Substitutions in a minibinder against a response regulatory domain

The target is a response regulatory domain-containing protein from an Anaerolineales bacterium.

Target sequence: MKTPQALIVEDVSDLSIIFSKAVTAAGYEATCLADGQIAQTYLANHIPDLLVLDIHLPGLRGDMLLKQVQEDTRFSKTKIIIVTADTRRGDELREDADLVLQKPVSYLQLRDLSSRLTAVMDHLHTKPFHSECN

Starting binder sequence: SRIEELIEEMIEKFRKYGEPRYLHIAESFFEIDIDEIKEAIRRSGLSEEEVRRLERKADEALEEFRRLIEELIRQSQ

Computed backbone of the complex, before any changes:
């Protein structure tokens, strides 16, 4: 019934298009932001179901944004995918996210992983028995 | 289409700068085209047999594009 919401934080426009298309194909409604401070402001007023975060952003650093999301219980159900070109940084962040993806990240890869996260969320959200009677 | 223009732009950037990431971006745009074509085929009202045949042709086009990408990267080394 409710379309799951995805926030994509990525400053490279071609990647932003690819990531947006991928999560949309996975069933999310996508919002794309190119700046970490803008993303921080957005997150003050919105709780996405999925956050796709490039750790290397202009403005507020992506790792600082990640920390803020992790420490705020409003986002306890938010799934987090980190995208990075830095192998060492990605290894350090594995405990901080649901998935860490090394660039290059393909459209199909992100579509399929985002779709699996949606399926897990639906499985974990036991439907009320009265909502299934149609 | 706009996606096809982006594919050509990425291939030109690869030729100019030599960085394989441009070809991976082009591949992702091509994957989007193929995915959208498959969706259109599934909504077409054609028989299941024809849908599977056309989806197989779309998959073959994607694999051919990937082989081209691999060849271009190999030639650039």
């Amino acid at each position: 019934m409710k379309t799951p919401q995805a926030l994509i934080v990525e400053d490279v426009s071609d990647l932003s298009i690819i990531f947006s298309k991928a999560v949309t194909a996975a069933g999310y409604e996508a919002t794309c932001l190119a700046d970490g401070q803008i993303a921080q402001t957005y997150l003050a007023n919105h709780i996405p179901d999925l956050l796709v975060l490039d750790i290397h952003l202009p403005g507020l650093r992506g790792d600082m944004l990640l920390k803020q999301v992790q420490e705020d219980t409003r986002f306890s159900k938010t799934k987090i995918i980190i995208v990075t070109a830095d192998t060492r940084r990605g290894d350090e962040l594995r405990e901080d996210a649901d998935l860490v993806l090394q660039k290059p990240v393909s459209y199909l890869q992100l579509r399929d992983l985002s779709s699996r996260l949606t399926a897990v969320m639906d499985h974990l959200h036991t439907k009320p028995f009265h909502s299934e009677c149609n | 289409s706009r996606i096809e223009e982006l594919i050509e732009e990425m291939i030109e950037k690869f030729r100019k700068y030599g960085e394989p990431r441009y070809l991976h971006i082009a591949e992702s745009f091509f994957e989007i085209d193929i995915d959208e074509i498959k969706e259109a085929i599934r909504r077409s009202g054609l028989s299941e047999e024809e849908v599977r045949r056309l989806e197989r042709k779309a998959d073959e086009a994607l694999e051919e594009f990937r082989r081209l990408i691999e060849e271009l990267i190999r030639q650039s080394q």

All structures and outcomes described here are computational predictions, and none has been measured in an experiment.

1. I32Y is predicted to be strongly deleterious relative to the starting design, which is the running best for now. In that design I32, on the binder's second helix, lies against target I18, K21 and Y107. The tyrosine still reaches K21 and Y107 but loses I18, and one helical turn away the salt bridge between binder E36 and target K21 also disappears. A likely reading is that the compact, branched isoleucine fits between these side chains in a way that a long, flat ring cannot. The isoleucine stays.

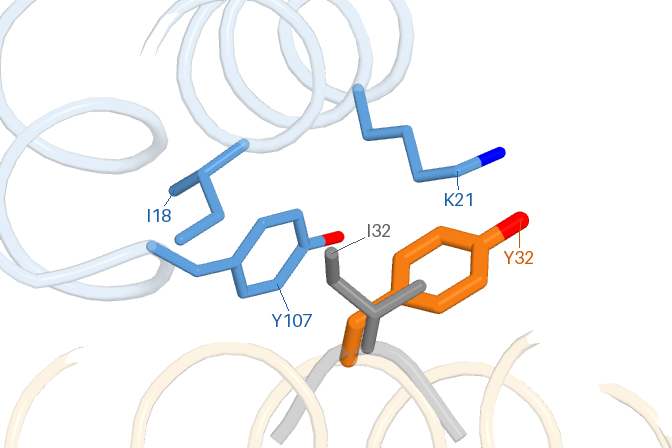
I32Y beside target I18, K21 and Y107, with the old side chain in gray, the new one in orange and the target's residues in blue. These views use one predicted model apiece and draw its polar contacts as dashes; the text counts only contacts that most of the models share.

2. For E8K the prediction is neutral. Position 8 is on the binder's first helix, and neither the glutamate nor the lysine makes a lasting contact with the target. Reversing a charge that has no partner across the interface appears to matter little, and the running best is unchanged.

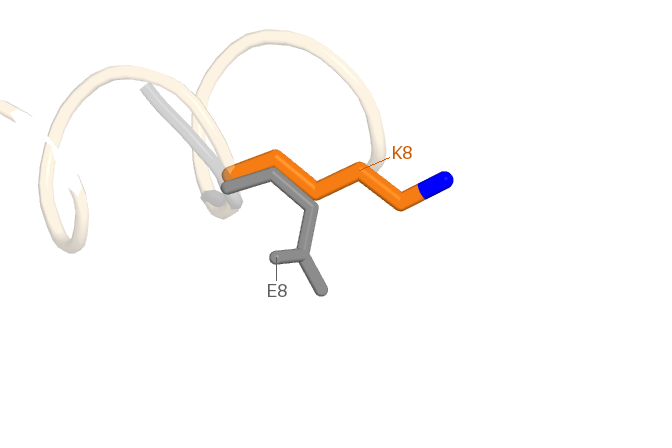
E8K, with no target residue near enough to be drawn.

3. The double mutant S28P/E31V is predicted to be highly deleterious. Both positions are on the second helix. In the running best, S28 rests against target I18 and hydrogen bonds to the backbone of Y107, while E31 lies along target Y107 and L108 and hydrogen bonds to the backbone of L108. The mutant cannot be placed reliably on the target, so there are no new contacts to read. Neither new side chain can make a hydrogen bond, and proline tends to distort a helix as well. Either substitution could account for the result, and neither is kept.

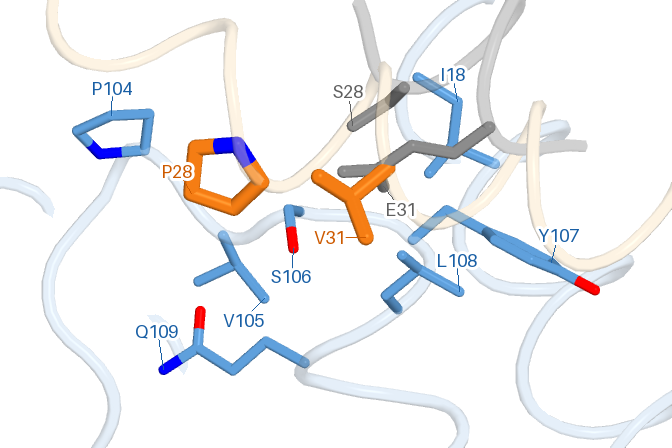
S28P/E31V, superimposed on the earlier design's pose, with target I18 and the stretch from P104 to Q109.

4. K13R/I32M is also predicted to be strongly deleterious. On the first helix, K13 only grazes target D14, whereas the arginine forms a salt bridge with it, and binder I25 picks up a contact with target I18. At position 32, however, methionine repeats the pattern seen with tyrosine: it keeps target K21 and Y107, loses I18, and the bridge from binder E36 to K21 goes too. That resemblance points to I32M as the cause, although the two substitutions are not tested apart. The pair is dropped.

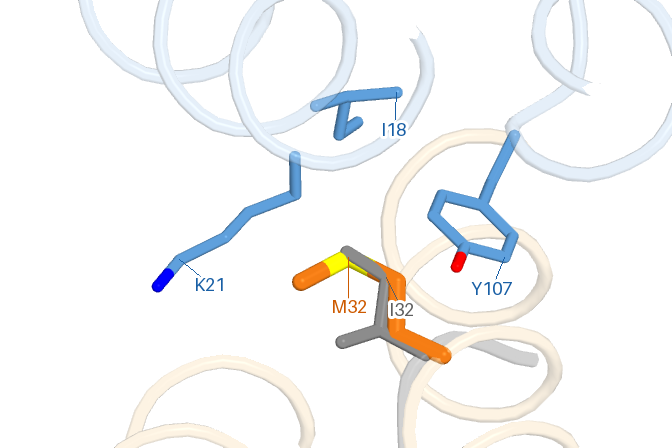
I32M with target I18, K21 and Y107.

5. Combining I32L/E36F/L62F gives a mutant predicted to be severely deleterious. Leucine changes the branching of the side chain that meets target I18, K21 and Y107. Phenylalanine at 36 removes the charge that pairs with K21, and phenylalanine at 62 enlarges a third-helix residue that only brushes target L108. No dependable binding arrangement emerges, so the damage cannot be traced to any one substitution. The starting design remains the running best.

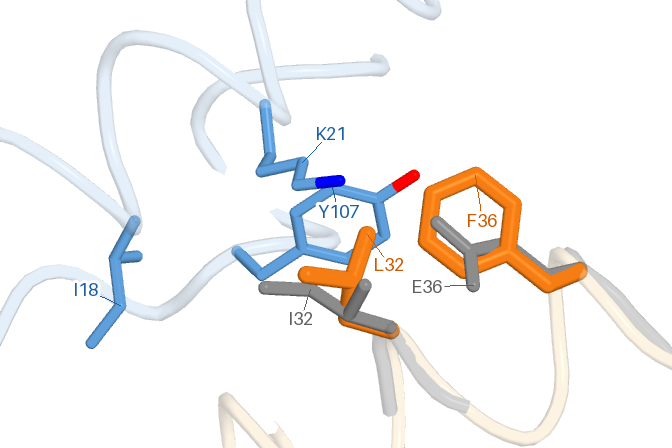
I32L and E36F, overlaid on the earlier design's pose, near target I18, K21 and Y107.

6. A strongly deleterious effect is predicted for S28W/E31F/I32M, and the mutant is set aside. Its position on the target is too uncertain to assign contacts. The substitutions put large aromatic rings where S28 and E31 hydrogen bond to the backbone of target Y107 and L108, and they replace I32 besides. Tryptophan probably needs much more room than the serine has beside target I18. Added hydrophobic surface is of little use where it cannot fit, though here the individual effects cannot be separated.

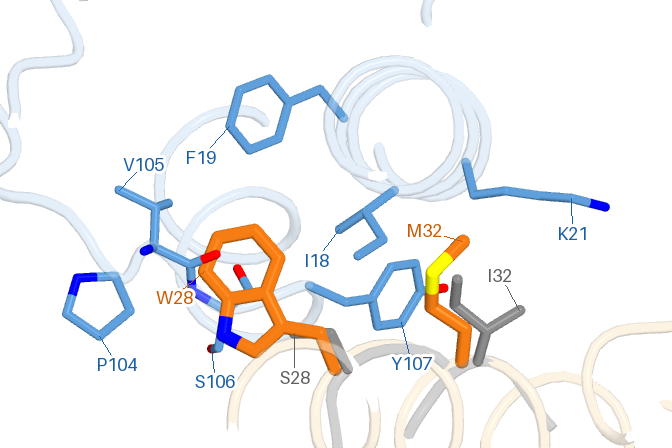
S28W and I32M, laid over the earlier design's pose, with nearby target residues including I18, K21 and P104 to Y107.

7. F29L/R66A is predicted to be deleterious. The ring of F29, on the second helix, covers D14, I17 and I18 on a target helix, whereas leucine manages only a glancing contact with I18. On the third helix, R66 has a marginal contact with target L108 that alanine does not maintain. The larger change is at position 29, so the likelier explanation is that leucine, though still hydrophobic, is too small to span this patch. Neither substitution is carried forward.

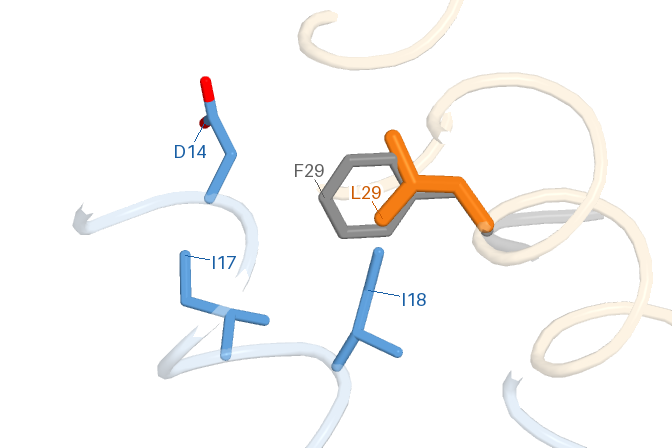
F29L opposite target D14, I17 and I18.

8. The triple mutant I3R/I32V/L62R is predicted to be strongly deleterious. It has no well-defined placement on the target. Valine keeps the branching of I32 but is a carbon shorter, and may not fill the space among target I18, K21 and Y107. The arginines replace hydrophobic residues at the fringe of the interface, I3 near target K21 and L62 near target L108, and could also disturb the binder's own helical packing. Every mutant so far that alters I32 has fared badly, but only the tyrosine was tested alone. The running best stands.

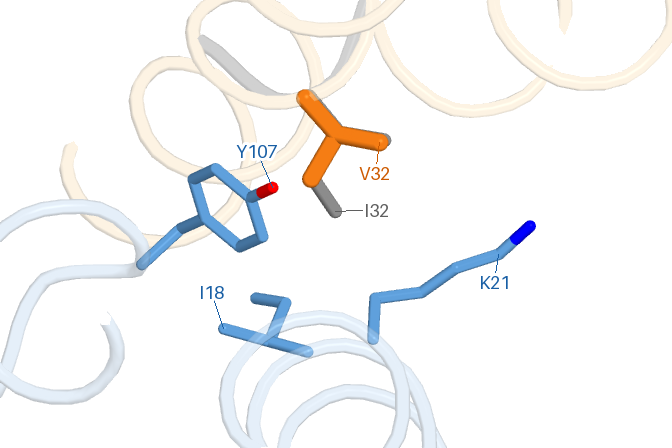
I32V, mapped onto the earlier design's pose, with target I18, K21 and Y107.

9. On its own, S28E is predicted to be highly deleterious. The serine sits against target I18 and hydrogen bonds to the backbone of Y107; with glutamate in its place, no trustworthy model of the complex is obtained. Because this is a single substitution, it shows that position 28 is sensitive in its own right. The site probably needs a small side chain that leaves the helix close to the target, which would also fit the results with proline, a helix breaker, and with bulky tryptophan. S28 is retained.

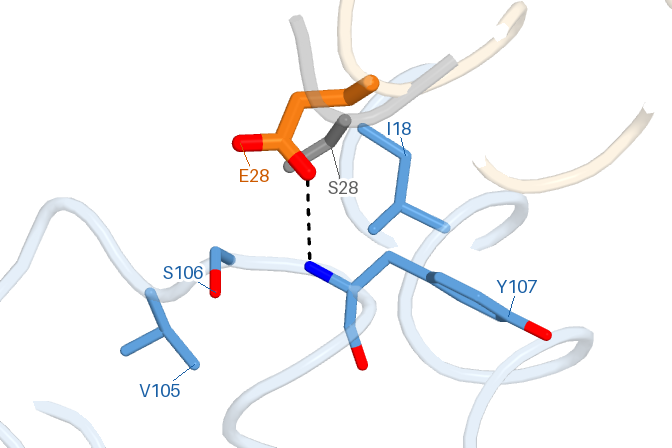
S28E with target I18, V105, S106 and Y107.

10. E19I/H24R comes out as deleterious in the prediction. Position 19 is in a binder loop and has no persistent target contact as either glutamate or isoleucine. On the second helix, H24 leans against target P104, and the arginine does the same. The contacts therefore do not explain the result. A histidine ring may suit the proline better, or the loop may prefer a polar residue, but this mutant cannot decide between them and is not kept.

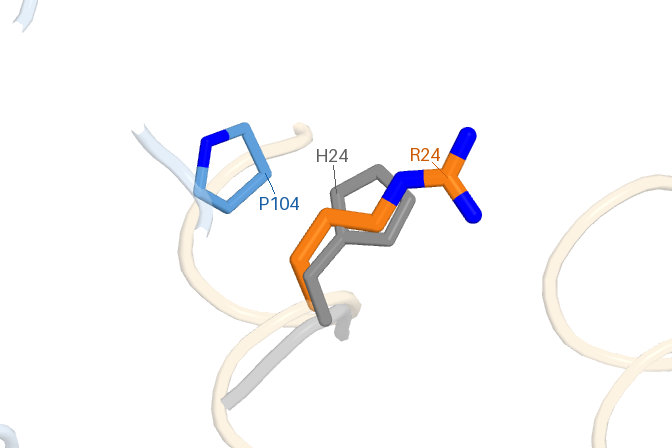
H24R next to target P104.

11. I25M/D35W is predicted to be severely deleterious, and the running best again stays as it is. Both residues are on the second helix, where I25 touches target L15 and D35 lies against target Y107 and R111, hydrogen bonding to the tyrosine and forming a salt bridge with the arginine. The mutant finds no reliable position on the target. Tryptophan removes the negative charge and adds considerable bulk, which makes it the more obvious suspect, although the methionine may contribute.

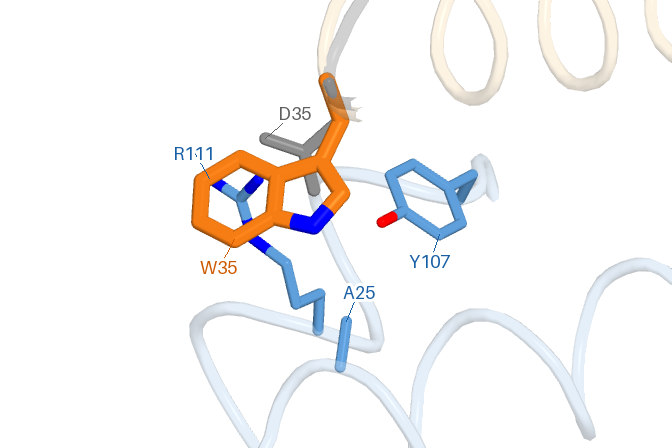
D35W with target A25, Y107 and R111.

12. L6K is predicted to be strongly beneficial. L6, on the first helix, only skims target D14, and a leucine has little to offer a carboxylate. The lysine lies along D14 and forms a salt bridge with it, while binder M10 gives up its own contact with that residue. Giving the aspartate a positively charged partner in place of hydrophobic neighbors is the probable source of the gain. R13 also paired with D14 in mutant 4, but any benefit there may have been hidden by I32M. The L6K mutant becomes the running best.

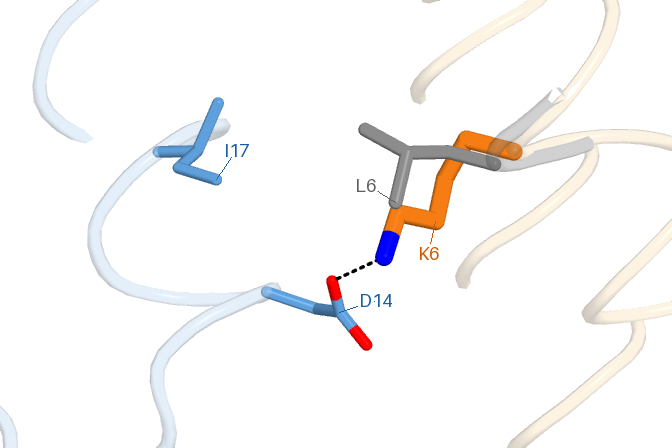
L6K with target D14 and I17.

13. Against this new running best, S76A is predicted to be neutral. The position is at the far end of the third helix, next to the binder's last residue, and neither serine nor alanine engages the target. Removing the hydroxyl costs nothing evident and gains nothing, so the substitution is not adopted.

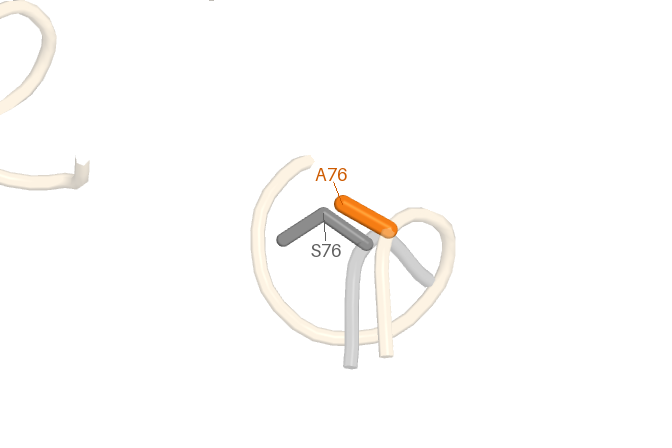
S76A, which has no target residue within drawing range.

14. K57P is likewise predicted to have a neutral effect. Neither residue at this third-helix position holds a contact with the target, although the salt bridge between binder E36 and target K21 is lost in the mutant. This is a hint that the bridge is dispensable. Proline within a helix is normally a liability for folding, so the result should not be read as a recommendation, and K57 stays.

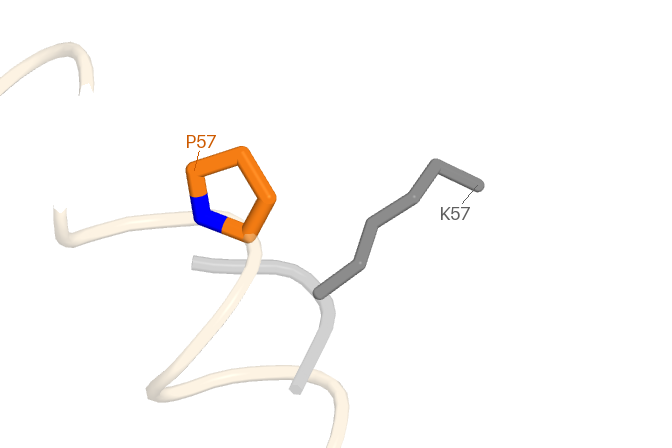
K57P, with no part of the target close enough to appear.

15. Together, K6P/I25T/F29L are predicted to be strongly deleterious. The mutant has no convincing placement on the target. Proline takes away the salt bridge to target D14 and may disrupt the first helix, threonine puts a smaller and more polar side chain against target L15, and leucine again replaces the ring that covers target D14, I17 and I18. All of these bear on the same target helix, and their shares cannot be told apart. The L6K design remains the running best.

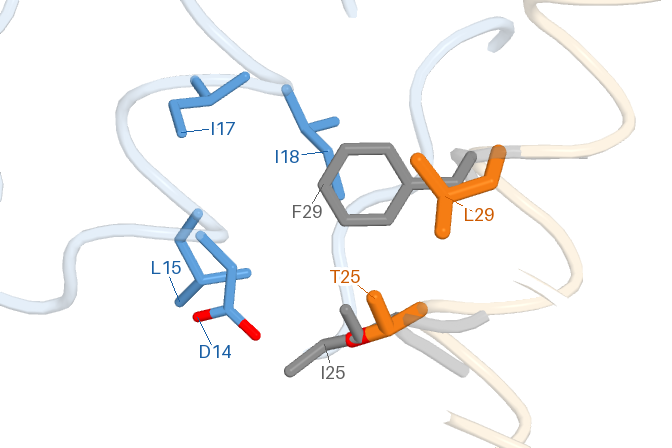
F29L and I25T facing target D14, L15, I17 and I18.

16. The prediction for I7V/I37T/E64A is beneficial. The substitutions fall on the first, second and third helices respectively, and none of these positions has a sustained target contact before or after. The only change at the interface is that binder K6 no longer lies closely along target D14, though it keeps the salt bridge. The contacts do not account for the improvement, which might come from a small adjustment in how the binder's helices sit together. All three are carried into the new running best, with no way to credit one over the others.

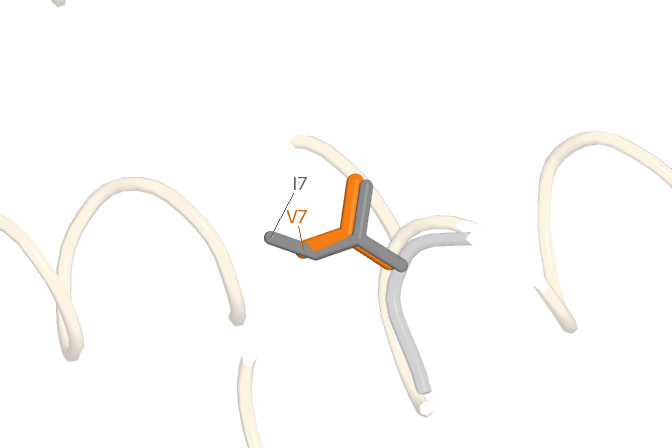
I7V, with no target residue close enough to show.

17. E36D is predicted to be neutral. Aspartate keeps the negative charge but is a methylene shorter, and the salt bridge to target K21 is lost without a replacement. As with K57P, the design tolerates the loss. This suggests that the penalties in mutants 1 and 4 owe more to the fit at position 32, including the missing contact with target I18, than to the broken bridge. The running best keeps E36.

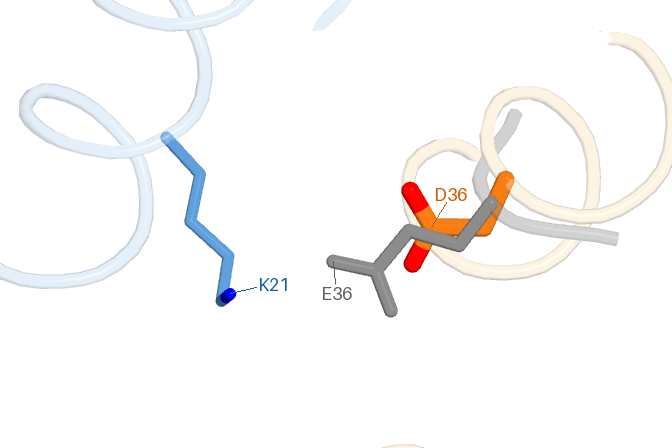
E36D beside target K21.

18. A neutral outcome is predicted for E5R. Although position 5 is next to K6 on the first helix, neither glutamate nor arginine there settles into contact with the target. Taken with E8K, this suggests that extra positive charge on this helix is not enough, and that the value of K6 comes from being placed to reach target D14. The substitution is left out.

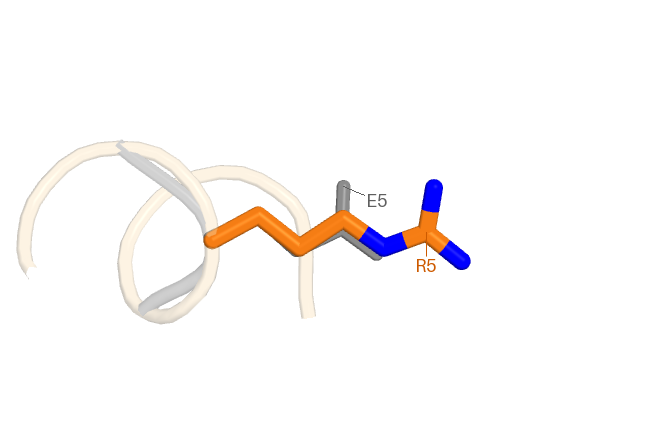
E5R, for which no target residue lies near enough to be drawn.

19. E27N/D33Y is predicted to be beneficial. Both positions are on the second helix, and neither has a steady contact with the target in either design. The differences appear elsewhere: binder E31 gains a hydrogen bond to target S106, binder E9 no longer sits close to the like-charged target D14, and binder I25 loses its contact with target L15. A small shift in how the binder sits, improving the polar contacts and easing a repulsion, could explain the gain, but it cannot be assigned to either substitution. Both join the running best.

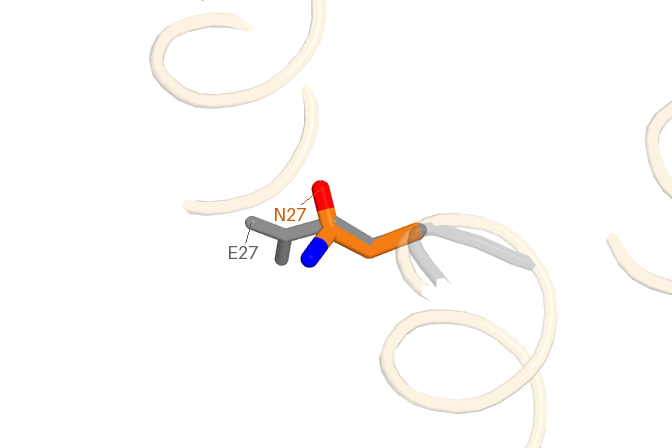
E27N, with no target residue near enough to be included.

The best design overall is mutant 19, which carries L6K/I7V/E27N/D33Y/I37T/E64A. It is predicted to be a large improvement on the starting design, and its interface is modelled with confidence.

Final binder sequence: SRIEEKVEEMIEKFRKYGEPRYLHIANSFFEIYIDETKEAIRRSGLSEEEVRRLERKADEALEAFRRLIEELIRQSQ

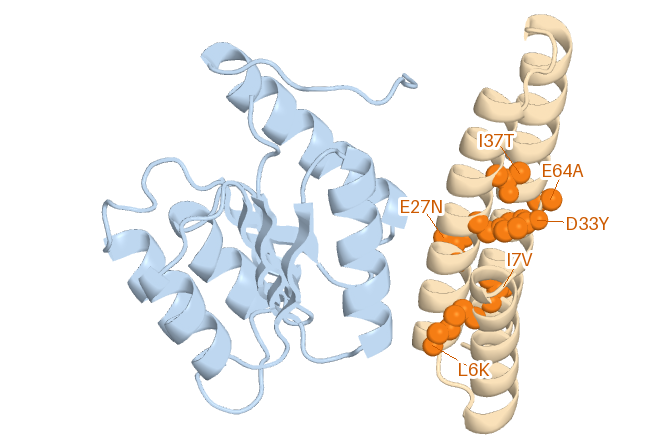
The whole final complex, with the target in pale blue, the binder in pale orange and the side chains that differ from the start as orange spheres.

For this target, the predictions favor a binder that lays one helix across target I18 and the segment from P104 to R111. Its hydrophobic center wants isoleucine at 32, fitted among target I18, K21 and Y107, and a broad aromatic ring at 29, covering target D14, I17 and I18. Beside these, the predictions favor a small serine at 28 that hydrogen bonds to the backbone of target Y107, a glutamate at 31 that bonds to target S106 and the backbone of Y107 and L108, and an aspartate at 35 that engages target Y107 and R111. Histidine at 24 is worth keeping against target P104. The evidence is most direct at 28 and 32, since the others were changed only in combination.

From the first helix, the predictions favor a lysine at 6 to pair with target D14, the one substitution that gives a large gain by itself. The salt bridge from binder E36 to target K21 appears optional, and the contact between binder I25 and target L15 is absent from the best design. The things to avoid are bulk, charge or proline at 28, reshaping I32, shrinking F29, and trading the acidic residues at 31 and 35 for hydrophobic ones. Positions away from the target are mostly tolerant, and some combinations there are predicted to help in ways the contacts only partly explain.